# Tuning a minibinder against a phage associated protein

The surface covered here belongs to a phage associated protein from Pseudomonadota, possibly just one domain of it. It is a patchwork of helices and loops, with greasy side chains among charged ones. A 73-residue helical minibinder lies across it.

The target: MTVRIKGVTVELNGADYVIPPIALGALEQLQERIGSFDGNAADAGQISTVIDCAHAALKRNYPDLTREEAADLIDIGNMNEVFAAVMDVSGLKRKEQEAAQAGEARAAD

The starting binder: SSEFRRANQAFIAEAFTRGLRENGADPEDIEYVRRRGAEVAASGEPRLFARFLRRAIRLLRRAIRRARRREAQ

Computed backbone of the complex, before any changes:
Amino acid sequence: MTVRIKGVTVELNGADYVIPPIALGALEQLQERIGSFDGNAADAGQISTVIDCAHAALKRNYPDLTREEAADLIDIGNMNEVFAAVMDVSGLKRKEQEAAQAGEARAAD
Amino acid sequence: SSEFRRANQAFIAEAFTRGLRENGADPEDIEYVRRRGAEVAASGEPRLFARFLRRAIRLLRRAIRRARRREAQ
Repeated sequence: MTVRIKGVTVELNGADYVIPPIALGALEQLQERIGSFDGNAADAGQISTVIDCAHAALKRNYPDLTREEAADLIDIGNMNEVFAAVMDVSGLKRKEQEAAQAGEARAAD
Repeated sequence: SSEFRRANQAFIAEAFTRGLRENGADPEDIEYVRRRGAEVAASGEPRLFARFLRRAIRLLRRAIRRARRREAQ
């Protein structure tokens, strides 16, 4: 599997995905929903927040991934791990972003 | 739960602190984000966290831009 952006590898629905950090622009758009997130799986708005964040991050490495497909990958068992990977903005570095934008393929690390 | 919200906010604030360090941000900015992030996360108040996050985002963007300029030289 070739990925554009380094990130956290997480097994979702039997397959490995490299989850890059969410881009800061998408994070800015979702900031109030993220701040309100309290893990209540019975609340559709809470679930939608995780799916939207995960979809935004995953599309950076999997551009054909739809929101419905992202929603199918995320469940109560993995949502915390996925959310943590998405929110780890410490991985945002100029060098890694430039290499990905240069179009050079990288093996999943 | 309010404990989960506070833990989530704390995790995000700590990730910004790490991101600032990795990009060589000014020590004052690193300490501000660390200290303020911990205070806001302890409260768990979403509006306070949103305001904090907006500022943390600006600081991280600046640190990344400055790191890019340093490497270009």

All structures and outcomes come from a prediction model, so real binding may differ. Each step changes the binder and compares the result with the parent, the best design up to that point.

## 1. What happens with isoleucine at 16 and leucine at 46?

Phenylalanine 16 goes to isoleucine and proline 46 to leucine. Phe16, in the binder's first helix, lies against the target's Leu24, Leu27 and Val89. Pro46, in the third, rests on the target's Gly35 and Ser36.

The pair ranks worse. Ile16 only grazes Val89, Leu46 keeps just Ser36, and the binder's Leu53 loses the target's Leu27. Isoleucine may be too short for this hydrophobic patch, though either change could be responsible.

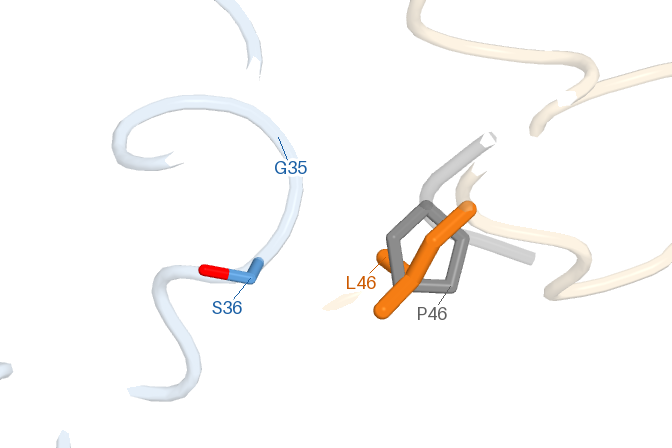
Proline 46 to leucine beside Gly35 and Ser36, with the old side chain gray, the new one orange and target residues blue. Each close-up shows one of several predicted models, with close polar atoms joined by dashes; only those that persist from model to model count as bonds in the text.

## 2. Can a charge and a ring trade places?

Glutamate 22 goes to phenylalanine and phenylalanine 49 to lysine. Glu22 forms a salt bridge with the target's Lys93, while Phe49 covers its Gly35.

This ranks far worse, and the model cannot place the binder reliably. Glycine leaves backbone exposed, which plausibly suits a flat ring better than a charge, but the lost salt bridge may matter too.

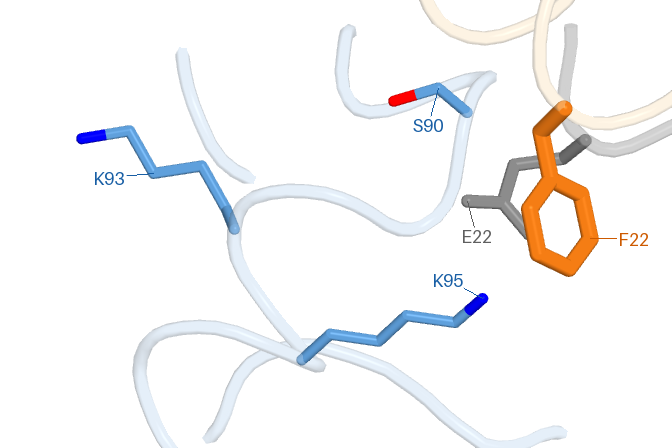
Glutamate 22 to phenylalanine, with the target's Ser90, Lys93 and Lys95.

## 3. What does a side chain do at position 19?

Glycine 19 goes to glutamate. The glycine, in the first helix, barely reaches the target's Ser90.

The design ranks better and becomes the parent. Glu19 lies against the target's Val89 and Ser90. The binder's Arg18 trades its salt bridge with Asp88 for a hydrogen bond to Ser90 and contact with Leu92. Glutamate probably fills a gap, and it also favors a helix more than glycine does.

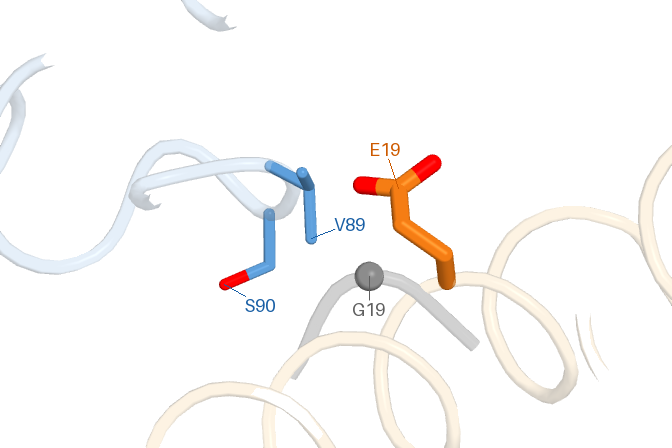
Glycine 19 to glutamate, with the target's Val89 and Ser90.

## 4. How do valine at 4 and lysine at 47 fare?

Phenylalanine 4 goes to valine and arginine 47 to lysine. Phe4 touches the target's Phe37, Asp38, Gly39 and Asn80, and Arg47 pairs with its Glu32.

Together they rank better, and both are carried forward. Val4 touches only Asp38, and Lys47 hardly meets Glu32. These thinner contacts don't explain the gain, and neither change can be credited alone.

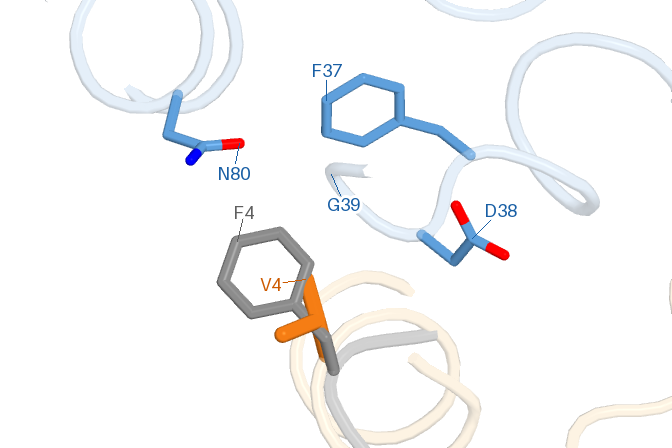
Phenylalanine 4 to valine, with the target's Phe37, Asp38, Gly39 and Asn80.

## 5. What about tyrosine at 5 with leucine at 11?

Arginine 5 goes to tyrosine and phenylalanine 11 to leucine, both in the first helix. Arg5 runs along the target from Gly35 to Asp38, forming a salt bridge with the latter. Phe11 contacts the target's Met87, Asp88 and Lys93.

The result ranks far worse, with no dependable binding position. A charge pair and a broad ring disappear together, so this step cannot separate their effects.

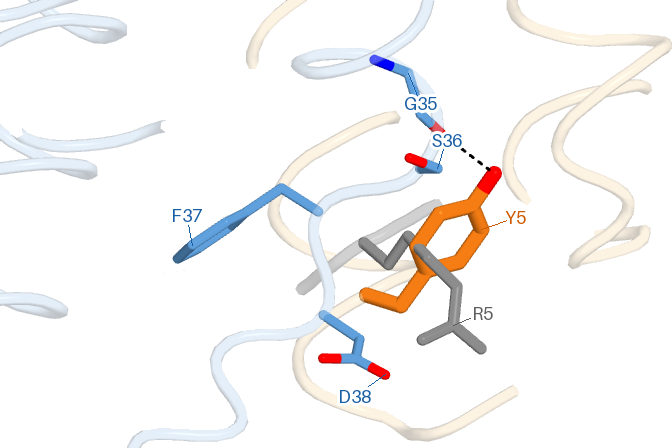
Arginine 5 to tyrosine, with the target's Gly35, Ser36, Phe37 and Asp38.

## 6. What if two arginines turn neutral?

Arginine 5 goes to phenylalanine and arginine 54 to glutamine. Arg5 pairs with the target's Asp38, and Arg54, in the third helix, leans on its Gln31.

Again the design ranks far worse and its placement is uncertain. Phenylalanine cannot make the salt bridge, a likely cost, although the shorter side chain at 54 could contribute.

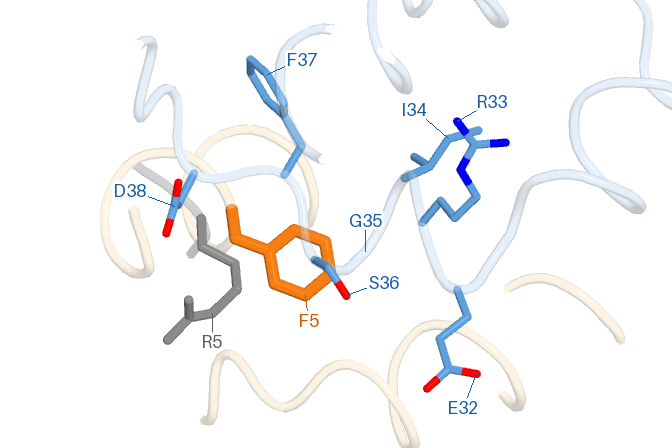
Arginine 5 to phenylalanine, laid onto the parent's pose, with the target's Glu32 through Asp38.

## 7. Does a larger ring matter in the second helix?

Tyrosine 32 goes to tryptophan. This binder residue has no lasting contact with the target.

The ranking is essentially unchanged, so the parent stays. Trp32 makes no steady contact either, and the position seems to tolerate either ring.

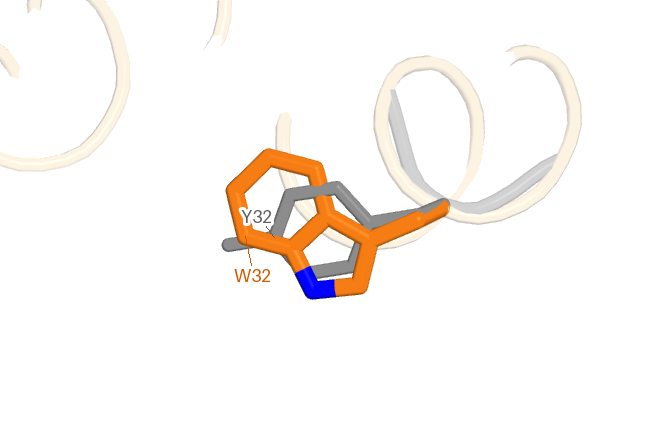
Tyrosine 32 to tryptophan, with no target residue near enough to draw.

## 8. How does the third helix take glutamine and phenylalanine?

Proline 46 goes to glutamine and arginine 61 to phenylalanine. Pro46 sits on the target's Gly35 and Ser36, and Arg61 forms a salt bridge with its Glu28.

This combination ranks far worse. Phe61 reaches the target's Leu24 but cannot pair with Glu28. Gln46 loses Gly35, as leucine did, hinting that compact proline fits here, though the missing salt bridge is an equal suspect.

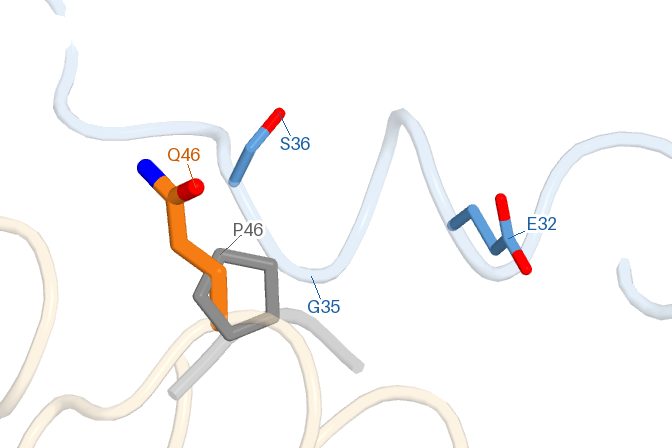
Proline 46 to glutamine, with the target's Glu32, Gly35 and Ser36.

## 9. What does leucine at 11 do alone?

Phenylalanine 11 goes to leucine, replacing the ring that lies on the target's Met87, Asp88 and Lys93.

On its own, the change ranks far worse. Leu11 has no steady hold on the target, so being hydrophobic is apparently not enough without the ring's reach and flat face. This change could account for much of the loss in step 5.

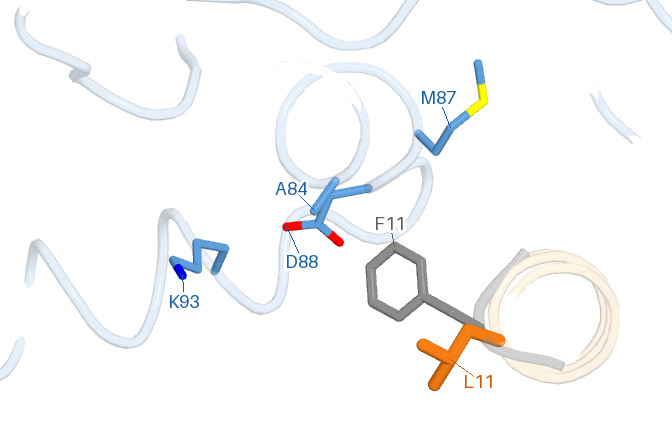
Phenylalanine 11 to leucine, with the target's Ala84, Met87, Asp88 and Lys93.

## 10. What follows from phenylalanine at 19 and lysine at 61?

Glutamate 19 goes to phenylalanine and arginine 61 to lysine. Glu19 touches the target's Val89 and Ser90, while Arg61 pairs with its Glu28.

The variant ranks far worse, and the binder shifts. Phe19 meets the target's Gly91 and Leu92 instead, and the binder's Arg5 loses its salt bridge with Asp38. Since Lys61 still pairs with Glu28, the bulky ring is the likelier cause, though it is not tested alone.

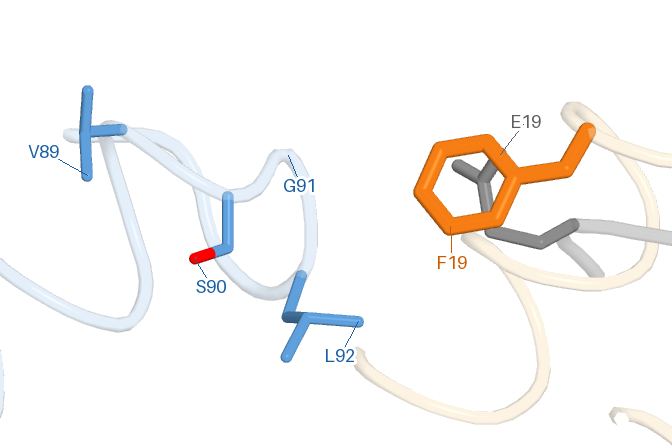
Glutamate 19 to phenylalanine, with the target's Val89, Ser90, Gly91 and Leu92.

## 11. Can one side chain grow while another shrinks?

Alanine 15 goes to histidine and leucine 53 to alanine. Ala15 sits against the target's Val89, and Leu53 against its Leu27 and Gln31.

They rank far worse, leaving no convincing arrangement of the complex. Histidine may crowd a tight spot, alanine may leave a hollow over Leu27, or both.

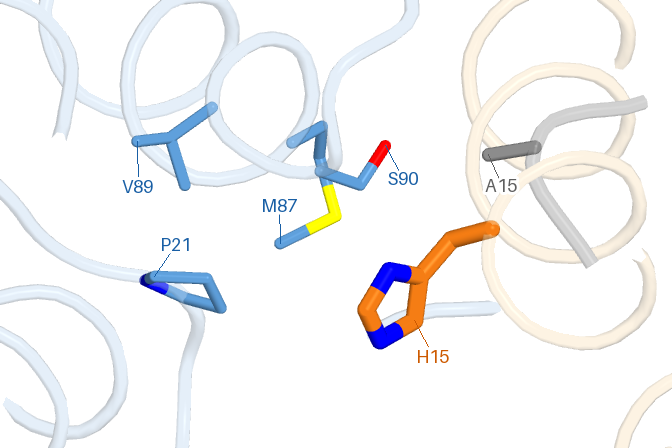
Alanine 15 to histidine, with the target's Pro21, Met87, Val89 and Ser90.

## 12. How do methionine at 11 and valine at 57 compare?

Phenylalanine 11 goes to methionine and isoleucine 57 to valine. Phe11 covers the target's Met87, Asp88 and Lys93, and Ile57 touches its Leu27 and Glu28.

Far worse is where this pair ranks. Met11 contacts the target's Ala84 instead, and Val57 exchanges Leu27 for Leu24. That fits a need for a ring at 11, although valine may share the blame.

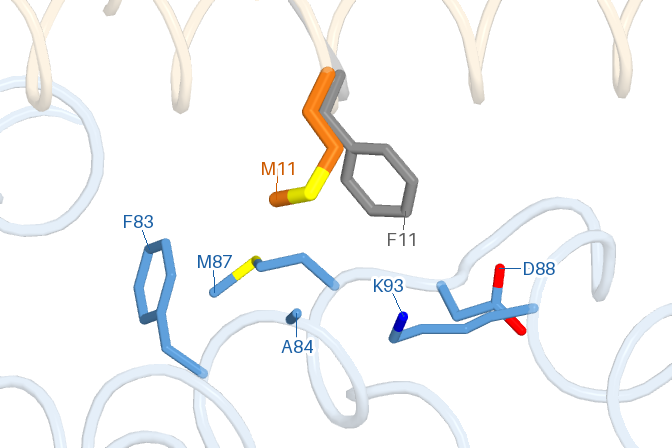
Phenylalanine 11 to methionine, with the target's Phe83, Ala84, Met87, Asp88 and Lys93.

## 13. What does a hydroxyl on that ring do?

Phenylalanine 11 goes to tyrosine, again at the contact with the target's Met87, Asp88 and Lys93.

It ranks about level with the parent, which is kept. Tyr11 stays on Met87 and hydrogen bonds to the backbone of the target's Ala84, but leaves Asp88 and Lys93. Set beside leucine and methionine, this suggests that the aromatic ring is what counts.

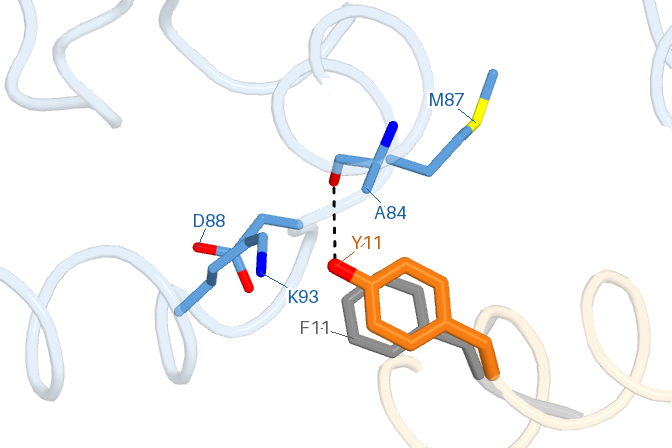
Phenylalanine 11 to tyrosine, with the target's Ala84, Met87, Asp88 and Lys93.

## 14. What about threonine at 49 with methionine at 57?

Phenylalanine 49 goes to threonine and isoleucine 57 to methionine. Phe49 lies over the target's Gly35, and Ile57 on its Leu27 and Glu28.

The design ranks far worse and finds no settled position. Threonine probably covers less backbone, and flexible methionine may fit less snugly than isoleucine. Their effects cannot be told apart.

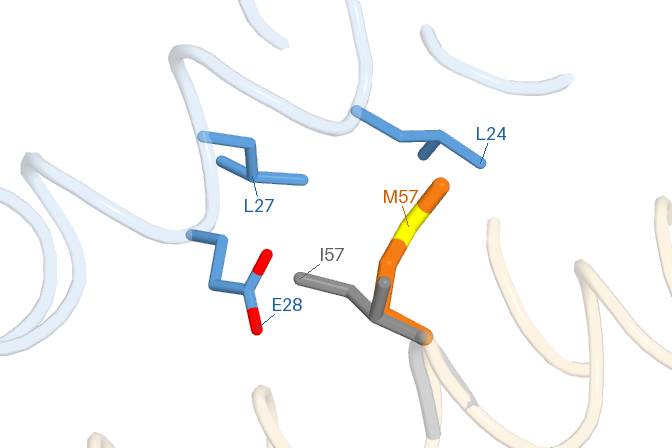
Isoleucine 57 to methionine, laid onto the parent's pose, with the target's Leu24, Leu27 and Glu28.

## 15. Can glutamine stand in at position 5?

Arginine 5 goes to glutamine. The arginine spans the target's Gly35 to Asp38 and pairs with that aspartate.

Glutamine ranks worse. It touches Ser36 and hydrogen bonds to the Gly35 backbone, but the salt bridge is gone, as is the backbone hydrogen bond from the binder's Ser1 to Asp38. Arginine's length and charge appear to secure this end of the helix.

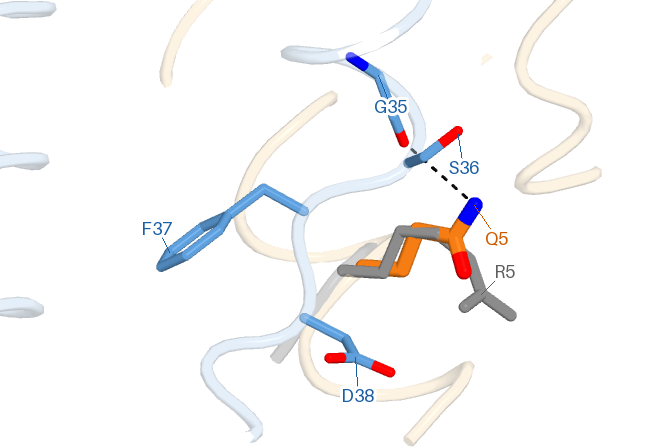
Arginine 5 to glutamine, with the target's Gly35, Ser36, Phe37 and Asp38.

## 16. How does a polar side chain fare at 60?

Leucine 60 goes to asparagine. Leu60, in the third helix, rests against the target's Leu24.

This single change ranks far worse. Asn60 keeps no steady contact, and the binder's Glu19 slips off the target's Val89. A polar amide is a poor partner for leucine and a weaker helix former, and both may matter.

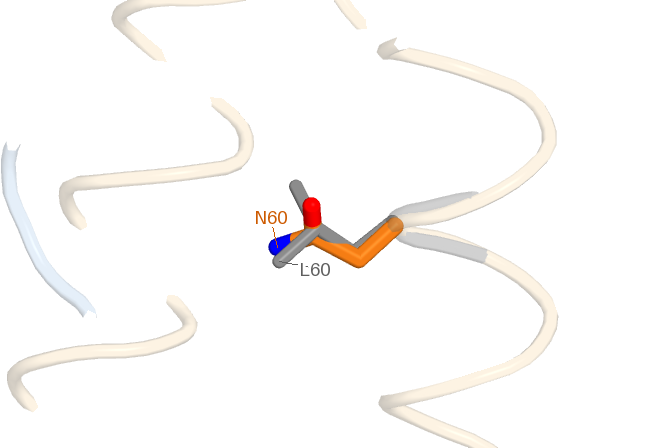
Leucine 60 to asparagine, with the old binder laid onto the new pose and no target residue near enough to draw.

## 17. What do aspartate at 45 and tryptophan at 52 bring?

Glutamate 45 goes to aspartate and phenylalanine 52 to tryptophan. Glu45 is in the loop before the third helix, and Phe52 is within that helix. Neither touches the target steadily.

The pair ranks better and becomes the parent. The new residues also lack steady target contacts, but the binder's Phe49 now reaches the target's Ile34. The effect is presumably indirect: aspartate can cap a helix, and tryptophan may alter internal packing. Neither is tested alone.

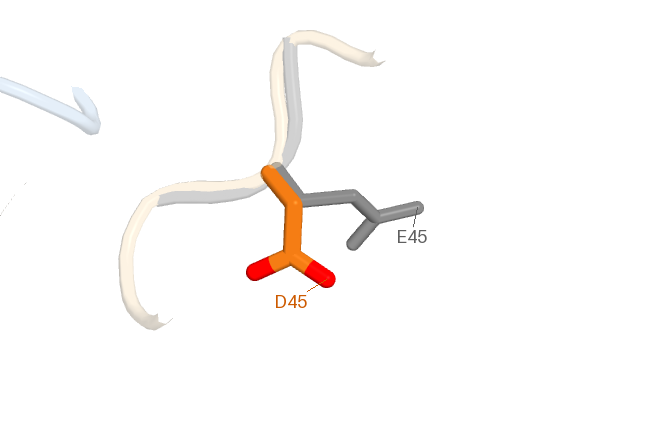
Glutamate 45 to aspartate, with no target residue near enough to draw.

## 18. What happens with phenylalanine at 5 and threonine at 19?

Arginine 5 goes to phenylalanine and glutamate 19 to threonine. Arg5 pairs with the target's Asp38, and Glu19 lies on its Val89 and Ser90.

This ranks far worse, with no trustworthy placement. The salt bridge cannot form, and threonine is shorter and less suited to a helix than glutamate, so both changes may contribute.

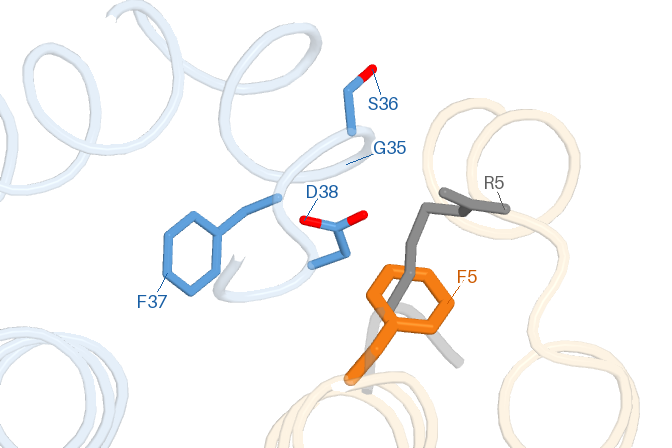
Arginine 5 to phenylalanine, with the target's Gly35, Ser36, Phe37 and Asp38.

## What this target wants

The best design comes from step 17: SSEVRRANQAFIAEAFTRELRENGADPEDIEYVRRRGAEVAASGDPKLFARWLRRAIRLLRRAIRRARRREAQ

It carries Val4, Glu19, Asp45, Lys47 and Trp52, ranks far better than the start, and has a confidently predicted interface.

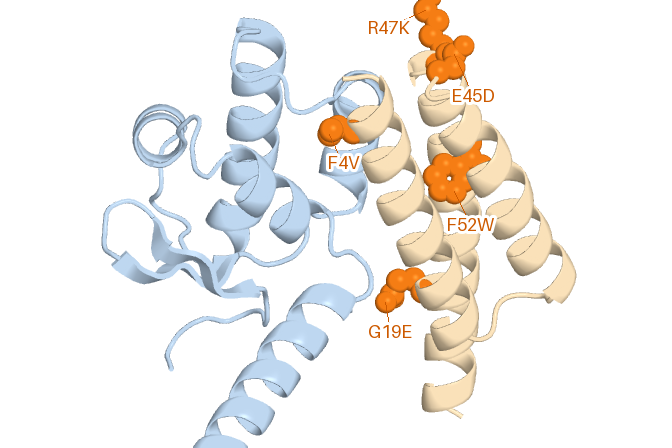
The final complex, with the target pale blue, the binder pale orange and side chains that differ from the start as orange spheres.

Single changes give the clearest lessons. In the binder's first helix, the predictions favor arginine at 5 facing the target's Asp38, phenylalanine or tyrosine at 11 over its Met87, and glutamate at 19 against its Val89 and Ser90. In the third helix, they favor hydrophobic leucine at 60 against the target's Leu24.

Paired changes support the rest less firmly. The binder's Phe16, Leu53 and Ile57 cover the greasy patch around the target's Leu27. Compact Pro46 and flat Phe49 suit the target's exposed Gly35, while Arg61 supplies a positive charge for its Glu28.

The predictions disfavor removing the charge at 5, losing the ring at 11 or making 60 polar, and more tentatively, adding a ring at 15 or 19 or shrinking the central hydrophobic side chains. More contact is not always favored: the design improves in one step that trims contacts and in another that changes only residues with no steady hold on the target.